The binder covered a largely helical surface of its target, a resolvase/invertase-type recombinase catalytic domain-containing protein from Planococcaceae. Exposed hydrophobic side chains lay there beside an arginine, bordered by a short loop and a strand.

Target sequence: MTAQGQAALSLAEFDKSAMMDGIRSMIHEAAITGARLVFIVNEKLGTTREAIFIVTLLRLHGYEVKFHQEGISIKL

Starting binder, an antibody Fv: VH: EVKLEESGGGLVQPGGSMKLSCVASGFSIGYYIMNWVRQSPEKGLDWVAEIYPGLEGAVTHYAESVKGRFTISRDDSKNSVYLQMNNLRPEDTGIYYCTPFEPSSLYWGQGTLVTVSA VL: DVVMTQTPLSLPVSLGDQASISCRSSQSLLTEFGNTLLHWFLQKPGQSPKLLIYKVSNRASGVPERFSGSGSGTDFTLKISRVEAEDLGVYFCSQFNFASRTFGGGTKLEIK

Here is the predicted structure of the unmutated complex.
């Protein structure tokens, strides 16, 4: 369902998706170890549309997100 | 360096129309919710409209005071955001800024002045 | 909608004084993820607003240490430990959440 087809998820639906849950789990796991930064490589961000949604949702939830050549960093 | 340049403001009579433009440089708007915020001496700062990033059917939201009269749009290939304003009222007078949504930083251009006066 | 109330509306000070500006929200600004998107801006005469403090207490890049923010829930404060002439202008608080973006009415900091 991540293809550019007609069944693509809306942002609100994507916020509930397994992919976004995976991102939240990575953040949670890093936070309980005391990490102050999470890095997510490009390969885990899916398509361009999915990456846009991930970054948008993270910012809406108050996380600081920076772009790097290899992926994104999220300040906890 | 991040820059936002608003343009297109001017003097217009009530009931008139105007289109504002905002060109961004130093970052890609394609990853951001983009906003219009306006400022007047009487009402201070108030949020006007937002447009979500995305390829098709970009989600938009409007302040109740402008709903049905204003239309926000974006052209990510030109790194630009627009605000079409119709049926303008004197209370729409103010300096209009475009801004990206960012929890750790909020960049403002110089703004463009819109004056709605008989 | 979340109403943001700033006090005072005008704050006359002498150079070197401490200044304190209050911002109160009509509902808690704590998000379900623990972030509080309460920001402070300074608009100097003839300029657009510029970010000073984000997420309650974080200074934006280039902002002097004499500026500090604090607060939680519904009550927030911006402090300037030693006012300098370059600090003149109007200070705004704001909240940005999923549903709304609203601003305080502003506090004008002026030299007596």
């Amino acid at each position: 369902m991540t293809a550019q087809g007609q069944a693509a998820l809306s942002l609100a639906e994507f916020d509930k998706s397994a992919m976004m849950d995976g991102i939240r789990s990575m953040i949670h796991e890093a936070a309980i170890t005391g990490a102050r930064l999470v890095f997510i490589v490009n390969e885990k961000l899916g398509t361009t549309r999915e990456a846009i949604f991930i970054v948008t949702l993270l910012r809406l939830h108050g996380y600081e997100v920076k772009f790097h050549q290899e992926g994104i960093s999220i300040k906890l | 360096e991040v820059k936002l340049e608003e343009s297109g403001g001017g003097l217009v009579q009530p009931g008139g129309s105007m289109k504002l433009s905002c060109v961004a440089s130093g970052f890609s708007i394609g990853y951001y919710i983009m906003n219009w915020v306006r400022q007047s001496p009487e009402k201070g700062l108030d949020w006007v409209a937002e447009i979500y990033p995305g390829l098709e059917g970009a989600v938009t939201h409007y302040a109740e005071s402008v709903k049905g009269r204003f239309t926000i749009s974006r052209d990510d290939s030109k790194n630009s955001v627009y605000l079409q304003m119709n049926n303008l009222r004197p209370e729409d007078t103010g300096i209009y800024y475009c801004t990206p949504f960012e929890p750790s930083s909020l960049y403002w251009g110089q703004g463009t002045l819109v004056t709605v006066s008989a | 909608d979340v109403v943001m109330t700033q006090t005072p509306l005008s704050l006359p000070v002498s150079l070197g004084d401490q200044a304190s500006i209050s911002c109160r929200s009509s509902q808690s600004l704590l998000t379900e993820f623990g972030n509080t998107l309460l920001h402070w801006f300074l608009q100097k005469p003839g300029q657009s607003p510029k970010l000073l403090i984000y997420k309650v207490s974080n200074r934006a890049s280039g902002v002097p240490e004499r500026f500090s923010g604090s607060g939680s829930g519904t009550d927030f404060t911006l402090k300037i430990s030693r006012v300098e002439a370059e600090d003149l202008g109007v200070y705004f608080c704001s909240q940005f959440n999923f549903a709304s973006r609203t601003f305080g009415g502003g506090t004008k900091l002026e030299i007596k």

Numbering runs sequentially along each chain, and binder residues are labelled heavy or light. At the start, the heavy chain lay across target I52, T56, R59 and L60, with heavy E102 forming a salt bridge to the arginine. The light chain covered the end of that helix, around target H61 and G62. All structures and binding effects here were computed rather than measured, and may be mistaken.

## Step 1: heavy Y31→T

As I read the prediction, heavy Y31→T was a non-event for binding. In CDR-H1, the tyrosine had rested against target I52 and F67 while its backbone hydrogen-bonded to target R59. Threonine added a side-chain hydrogen bond to that arginine but gave up target I52, so gain and loss may have cancelled. The starting design remained the current lead.

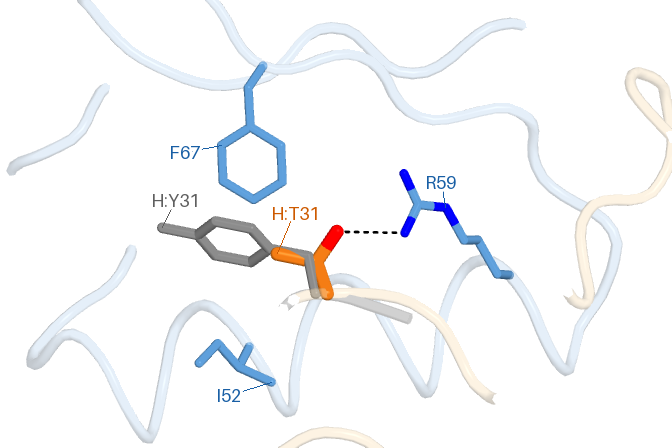
Heavy Y31→T, with the old side chain in gray, the new one in orange, and target I52, R59 and F67 in blue. Dashes in these pictures mark polar contacts in a single prediction; only those that persist from model to model count as bonds in the text.

## Step 2: heavy Y31→S and P53→F

The variant with heavy Y31→S and P53→F was expected to bind more weakly than the current lead. It could not be placed reliably on the target, so its contacts were unknown. The CDR-H2 proline had sat against target I52 and T56, where phenylalanine may have been too bulky, while serine offered less surface than tyrosine. Neither substitution could be blamed alone, and both were dropped.

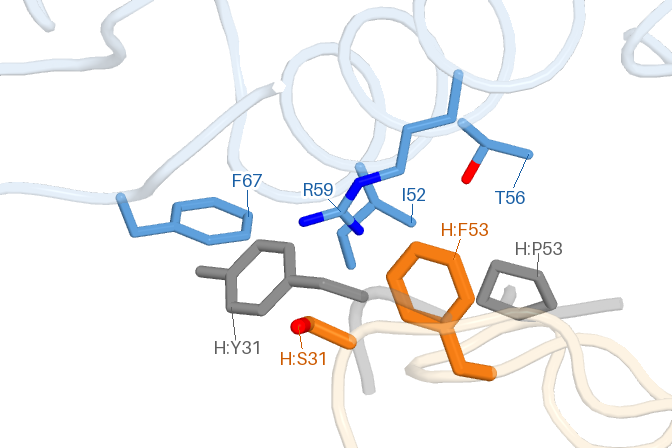
Heavy Y31→S and P53→F with target I52, T56, R59 and F67.

## Step 3: heavy E56→I

Relative to the current lead, heavy E56→I greatly strengthened the predicted association. The CDR-H2 glutamate had made no lasting contact, whereas isoleucine settled against target I52, F53 and T56. Neighbouring heavy L55 also reached target I52, although heavy Y52 lost target L60 and light L37 lost target G62. Covering a mostly hydrophobic patch with a nonpolar side chain probably explained the gain. The substitution was carried forward.

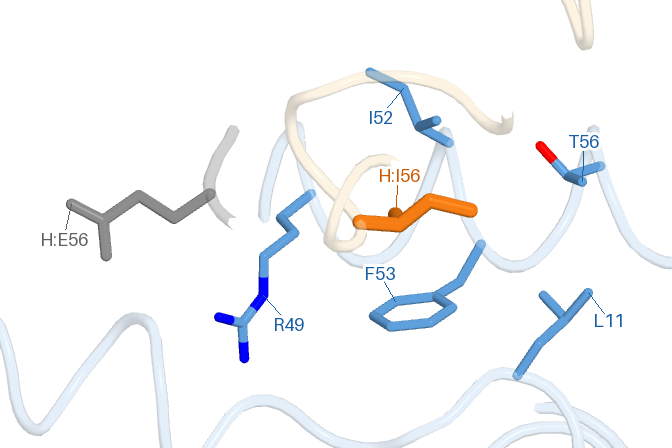
Heavy E56→I with target L11, R49, I52, F53 and T56, the old binder superimposed on the new pose.

## Step 4: heavy Y32→F and light F98→H

Heavy Y32→F with light F98→H was likely a wash for predicted binding. At heavy 32, the ring still leaned on target R59 without its hydroxyl. In CDR-L3, light F98 had met target L57, L60 and H61, but histidine only grazed target L60. New contacts from heavy Y52 to target T56 and L60 may have compensated. The pair was not kept.

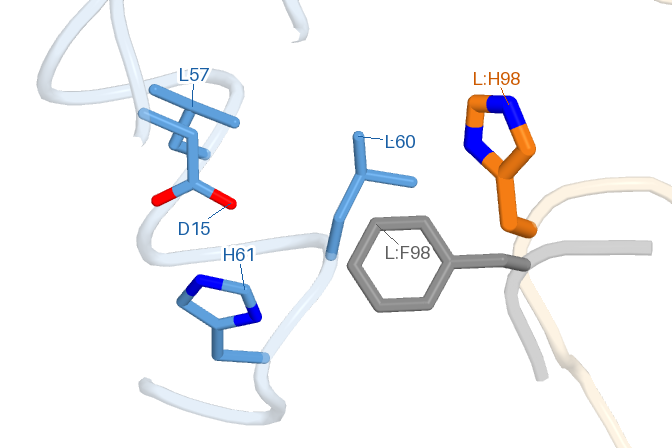
Light F98→H with target D15, L57, L60 and H61.

## Step 5: heavy P53→E

Heavy P53→E produced modelled binding equivalent to that of the current lead. Glutamate preserved the proline's contact with target I52 and also reached target T56, forming a hydrogen bond. The cost of partly burying a charge may have absorbed that benefit. Proline stayed.

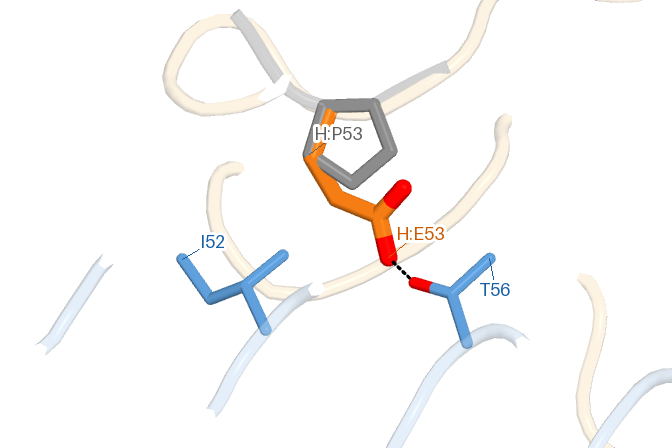
Heavy P53→E with target I52 and T56.

## Step 6: heavy Y52→V

With heavy Y52→V, computed binding appeared unaffected. The CDR-H2 tyrosine had lain against target L11, which the shorter valine scarcely reached. Heavy I56 picked up that leucine, perhaps making up for the missing ring. The current lead was unchanged.

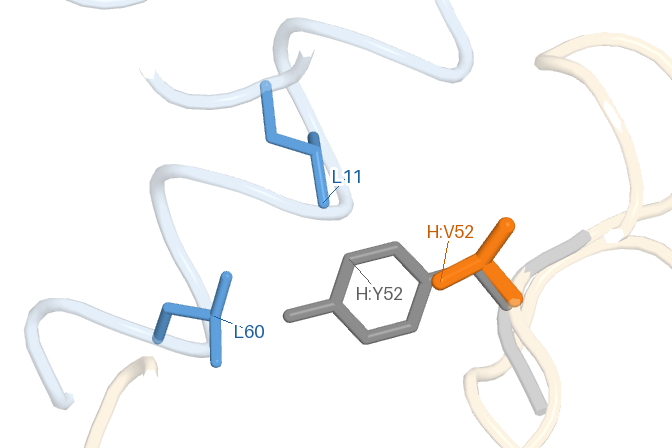
Heavy Y52→V with target L11 and L60.

## Step 7: heavy Y31→T

On my reading, heavy Y31→T, now made alongside heavy I56, was a predicted gain for binding. Threonine again added a hydrogen bond to target R59, but this time kept all the tyrosine's contacts, including target I52. Elsewhere, light E32 gained a salt bridge to target R24, while light N35 eased away from target H61.

Gaining the polar bond without sacrificing hydrophobic contact may explain the difference from step 1: a substitution's value can depend on its surroundings. Threonine joined the current lead.

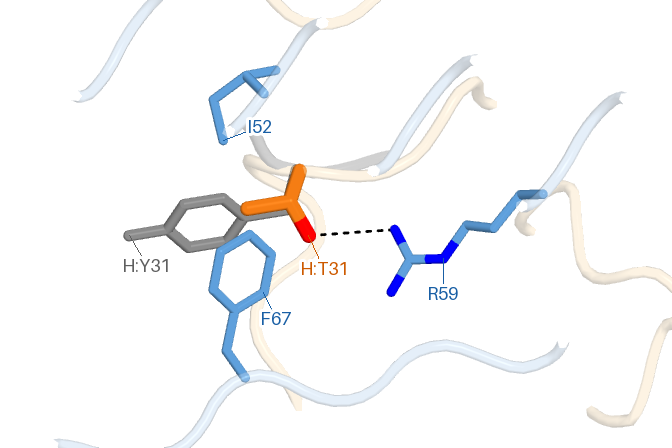
Heavy Y31→T with target I52, R59 and F67.

## Step 8: light F33→L

The light F33→L variant was expected to bind about as tightly as the current lead. In CDR-L1, leucine held the phenylalanine's contacts with target R24, H61 and Y63, losing only target I27. A smaller hydrophobic side chain seemed adequate here, but it offered no advantage and was not adopted.

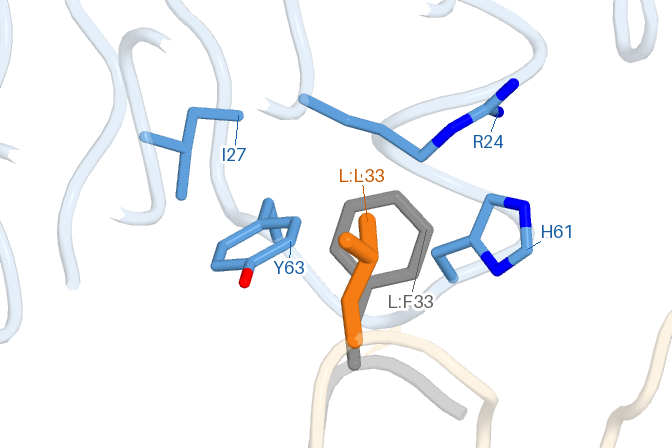
Light F33→L with target R24, I27, H61 and Y63.

## Step 9: heavy G30→Y and P103→A

Together, heavy G30→Y and P103→A strengthened the predicted association relative to the current lead. The CDR-H1 glycine had lacked a stable contact, whereas tyrosine reached target I52. In CDR-H3, alanine only brushed target G62, where proline had rested. Next to it, heavy E102 gained a hydrogen bond to the backbone of target V65 and closer contact with target R59, while heavy Y52 met target T56.

Added hydrophobic cover, a less constrained CDR-H3, or both could have been responsible. The substitutions went forward together.

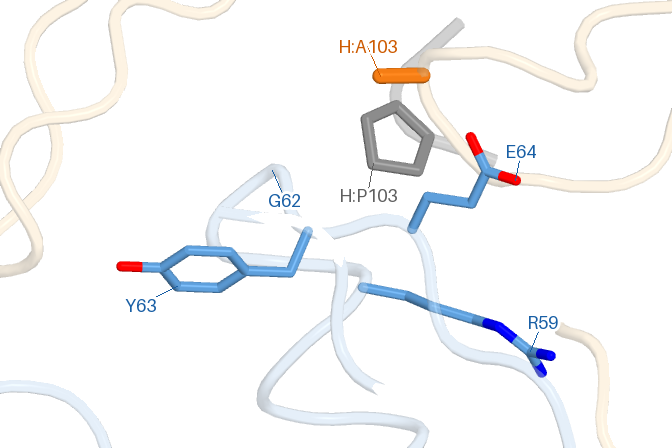
Heavy P103→A with target R59, G62, Y63 and E64.

## Step 10: heavy T31→L and Y52→I

Heavy T31→L with Y52→I was likely a major setback for predicted binding. Leucine kept target I52 and F67 but had no hydroxyl to bond with target R59. Isoleucine kept target L11 but lost target T56. Heavy Y30 also left target I52, and the salt bridge from light E32 to target R24 disappeared. These losses apparently outweighed a new hydrogen bond from light Y54 to target E64, though each substitution's share was unknown. Both were discarded.

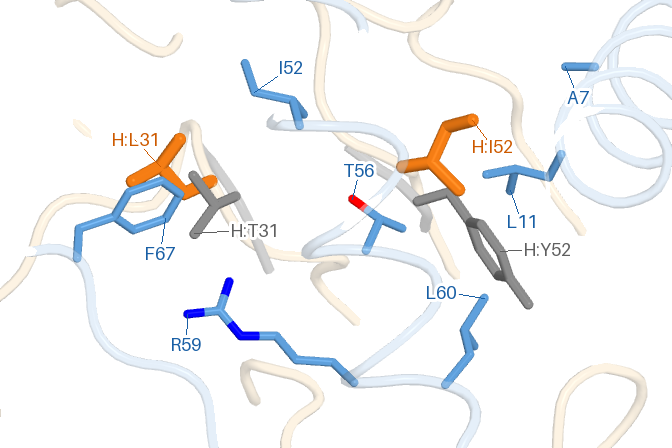
Heavy T31→L and Y52→I with target A7, L11, I52, T56, R59, L60 and F67.

## Step 11: heavy I56→Y and light F33→L

Heavy I56→Y with light F33→L produced far looser modelled binding than the current lead. Tyrosine retained target F53 but lost target I52 and T56. Leucine gave up target I27 and L58, and the salt bridge to target R24 vanished. Because light F33→L had been tolerated in step 8, a poorly fitting ring at heavy 56 was the likelier cause, although that comparison involved an earlier lead. Neither was kept.

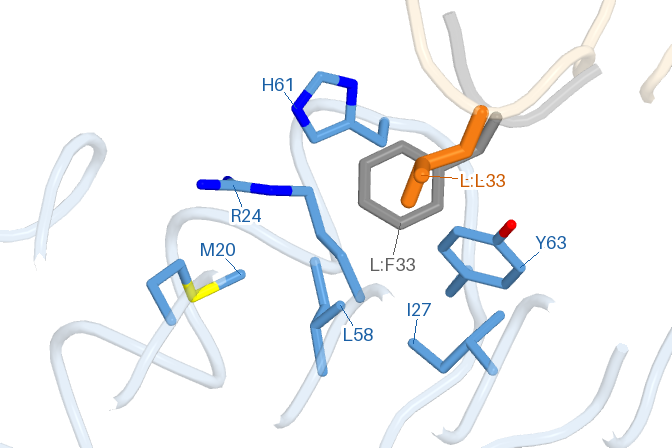
Light F33→L with target M20, R24, I27, L58, H61 and Y63.

## Step 12: heavy I33→R and I56→W

In the presence of heavy I33→R and I56→W, computed binding appeared sharply diminished. Heavy I33 had covered target T56 and L60, and heavy I56 the adjoining patch around target F53. No dependable arrangement emerged for the variant, leaving its contacts uncertain. A charge against nonpolar surface, an oversized ring, or both may have disrupted the fit. The isoleucines stayed.

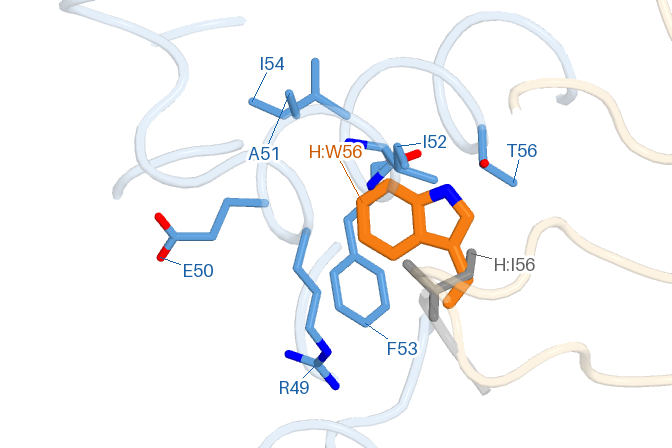
Heavy I56→W with target R49, E50, A51, I52, F53, I54 and T56, the variant superimposed on the earlier design's pose.

## Step 13: heavy F101→H and light N58→D

To my eye, heavy F101→H with light N58→D made little difference to predicted binding. The CDR-H3 phenylalanine had touched target R59 and L60, and histidine kept only the leucine. Heavy Y52 lost target T56, while light 58 made no lasting contact in either form. The contacts did not explain why these losses were tolerated. The current lead stood.

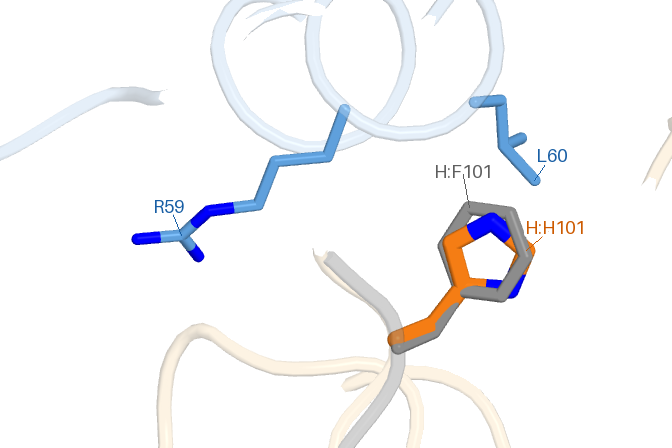
Heavy F101→H with target R59 and L60.

## Step 14: light N58→D

With light N58→D alone, the binder was expected to hold the target about as tightly as the current lead. Neither asparagine nor aspartate engaged the target from this CDR-L2 position, so the added charge was probably too distant to matter. Asparagine was retained.

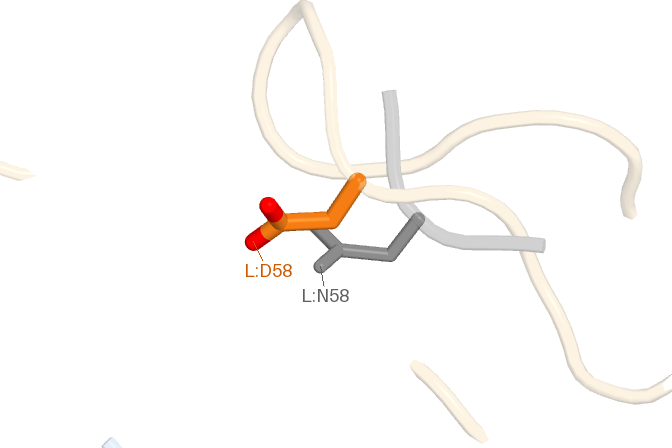
Light N58→D, with no target residue near enough to be drawn.

## Step 15: heavy F101→H and L106→G

Relative to the current lead, heavy F101→H with L106→G did not appreciably alter the predicted association. Histidine again kept target L60 and lost target R59, while heavy 106 had no stable contact before or after. A smaller, more polar ring thus seemed acceptable at heavy 101, but the pair was not carried forward.

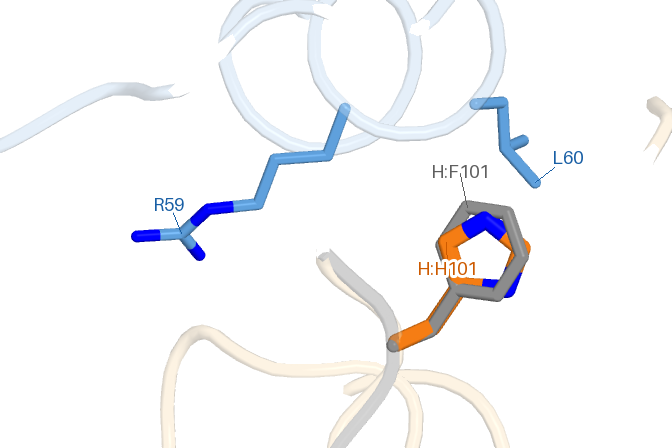
Heavy F101→H with target R59 and L60.

## Step 16: heavy L106→G

Heavy L106→G alone was likely a wash in terms of modelled binding. This CDR-H3 leucine had no persistent contact to lose, and glycine made none, which probably explained the indifference. Leucine stayed.

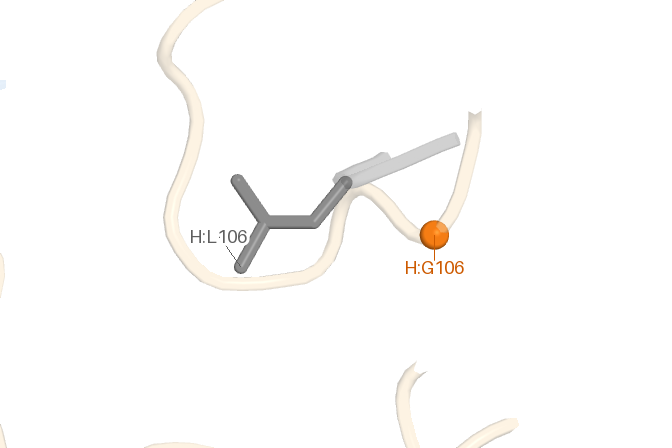
Heavy L106→G, with no target residue close enough to show.

## The resulting design

The best design overall came from step 9 and carried heavy G30→Y, Y31→T, E56→I and P103→A. It was predicted to bind far better than the start, with a confidently modelled interface.

Final sequence: VH: EVKLEESGGGLVQPGGSMKLSCVASGFSIYTYIMNWVRQSPEKGLDWVAEIYPGLIGAVTHYAESVKGRFTISRDDSKNSVYLQMNNLRPEDTGIYYCTPFEASSLYWGQGTLVTVSA VL: DVVMTQTPLSLPVSLGDQASISCRSSQSLLTEFGNTLLHWFLQKPGQSPKLLIYKVSNRASGVPERFSGSGSGTDFTLKISRVEAEDLGVYFCSQFNFASRTFGGGTKLEIK

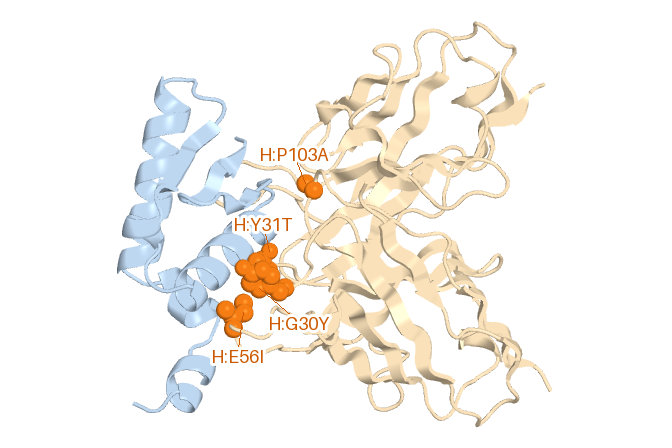
The whole final complex, with the target in pale blue, the binder in pale orange and side chains that differ from the start as orange spheres.

## What this target wants from a binder

The predictions favored hydrophobic cover along target I52, F53, T56 and L60. Isoleucine at heavy 56 gave the clearest gain, beside isoleucine at heavy 33 and tyrosine at heavy 30, the latter tested only together with alanine at heavy 103. Around target R59, the favored design offered polar partners: a threonine hydroxyl at heavy 31, helpful once heavy I56 was present, and a carboxylate at heavy 102, which was never varied. Light F33 and F98 surrounded target H61, and light E32 paired with target R24, although leucine at light 33 and histidine at light 98 or heavy 101 seemed tolerable.

The predictions disfavored variants with large aromatics at heavy 53 or 56, arginine at heavy 33, or leucine at heavy 31 with isoleucine at heavy 52, though all these warnings came from paired substitutions. Changes away from the interface, at light 58 and heavy 106, offered no predicted benefit.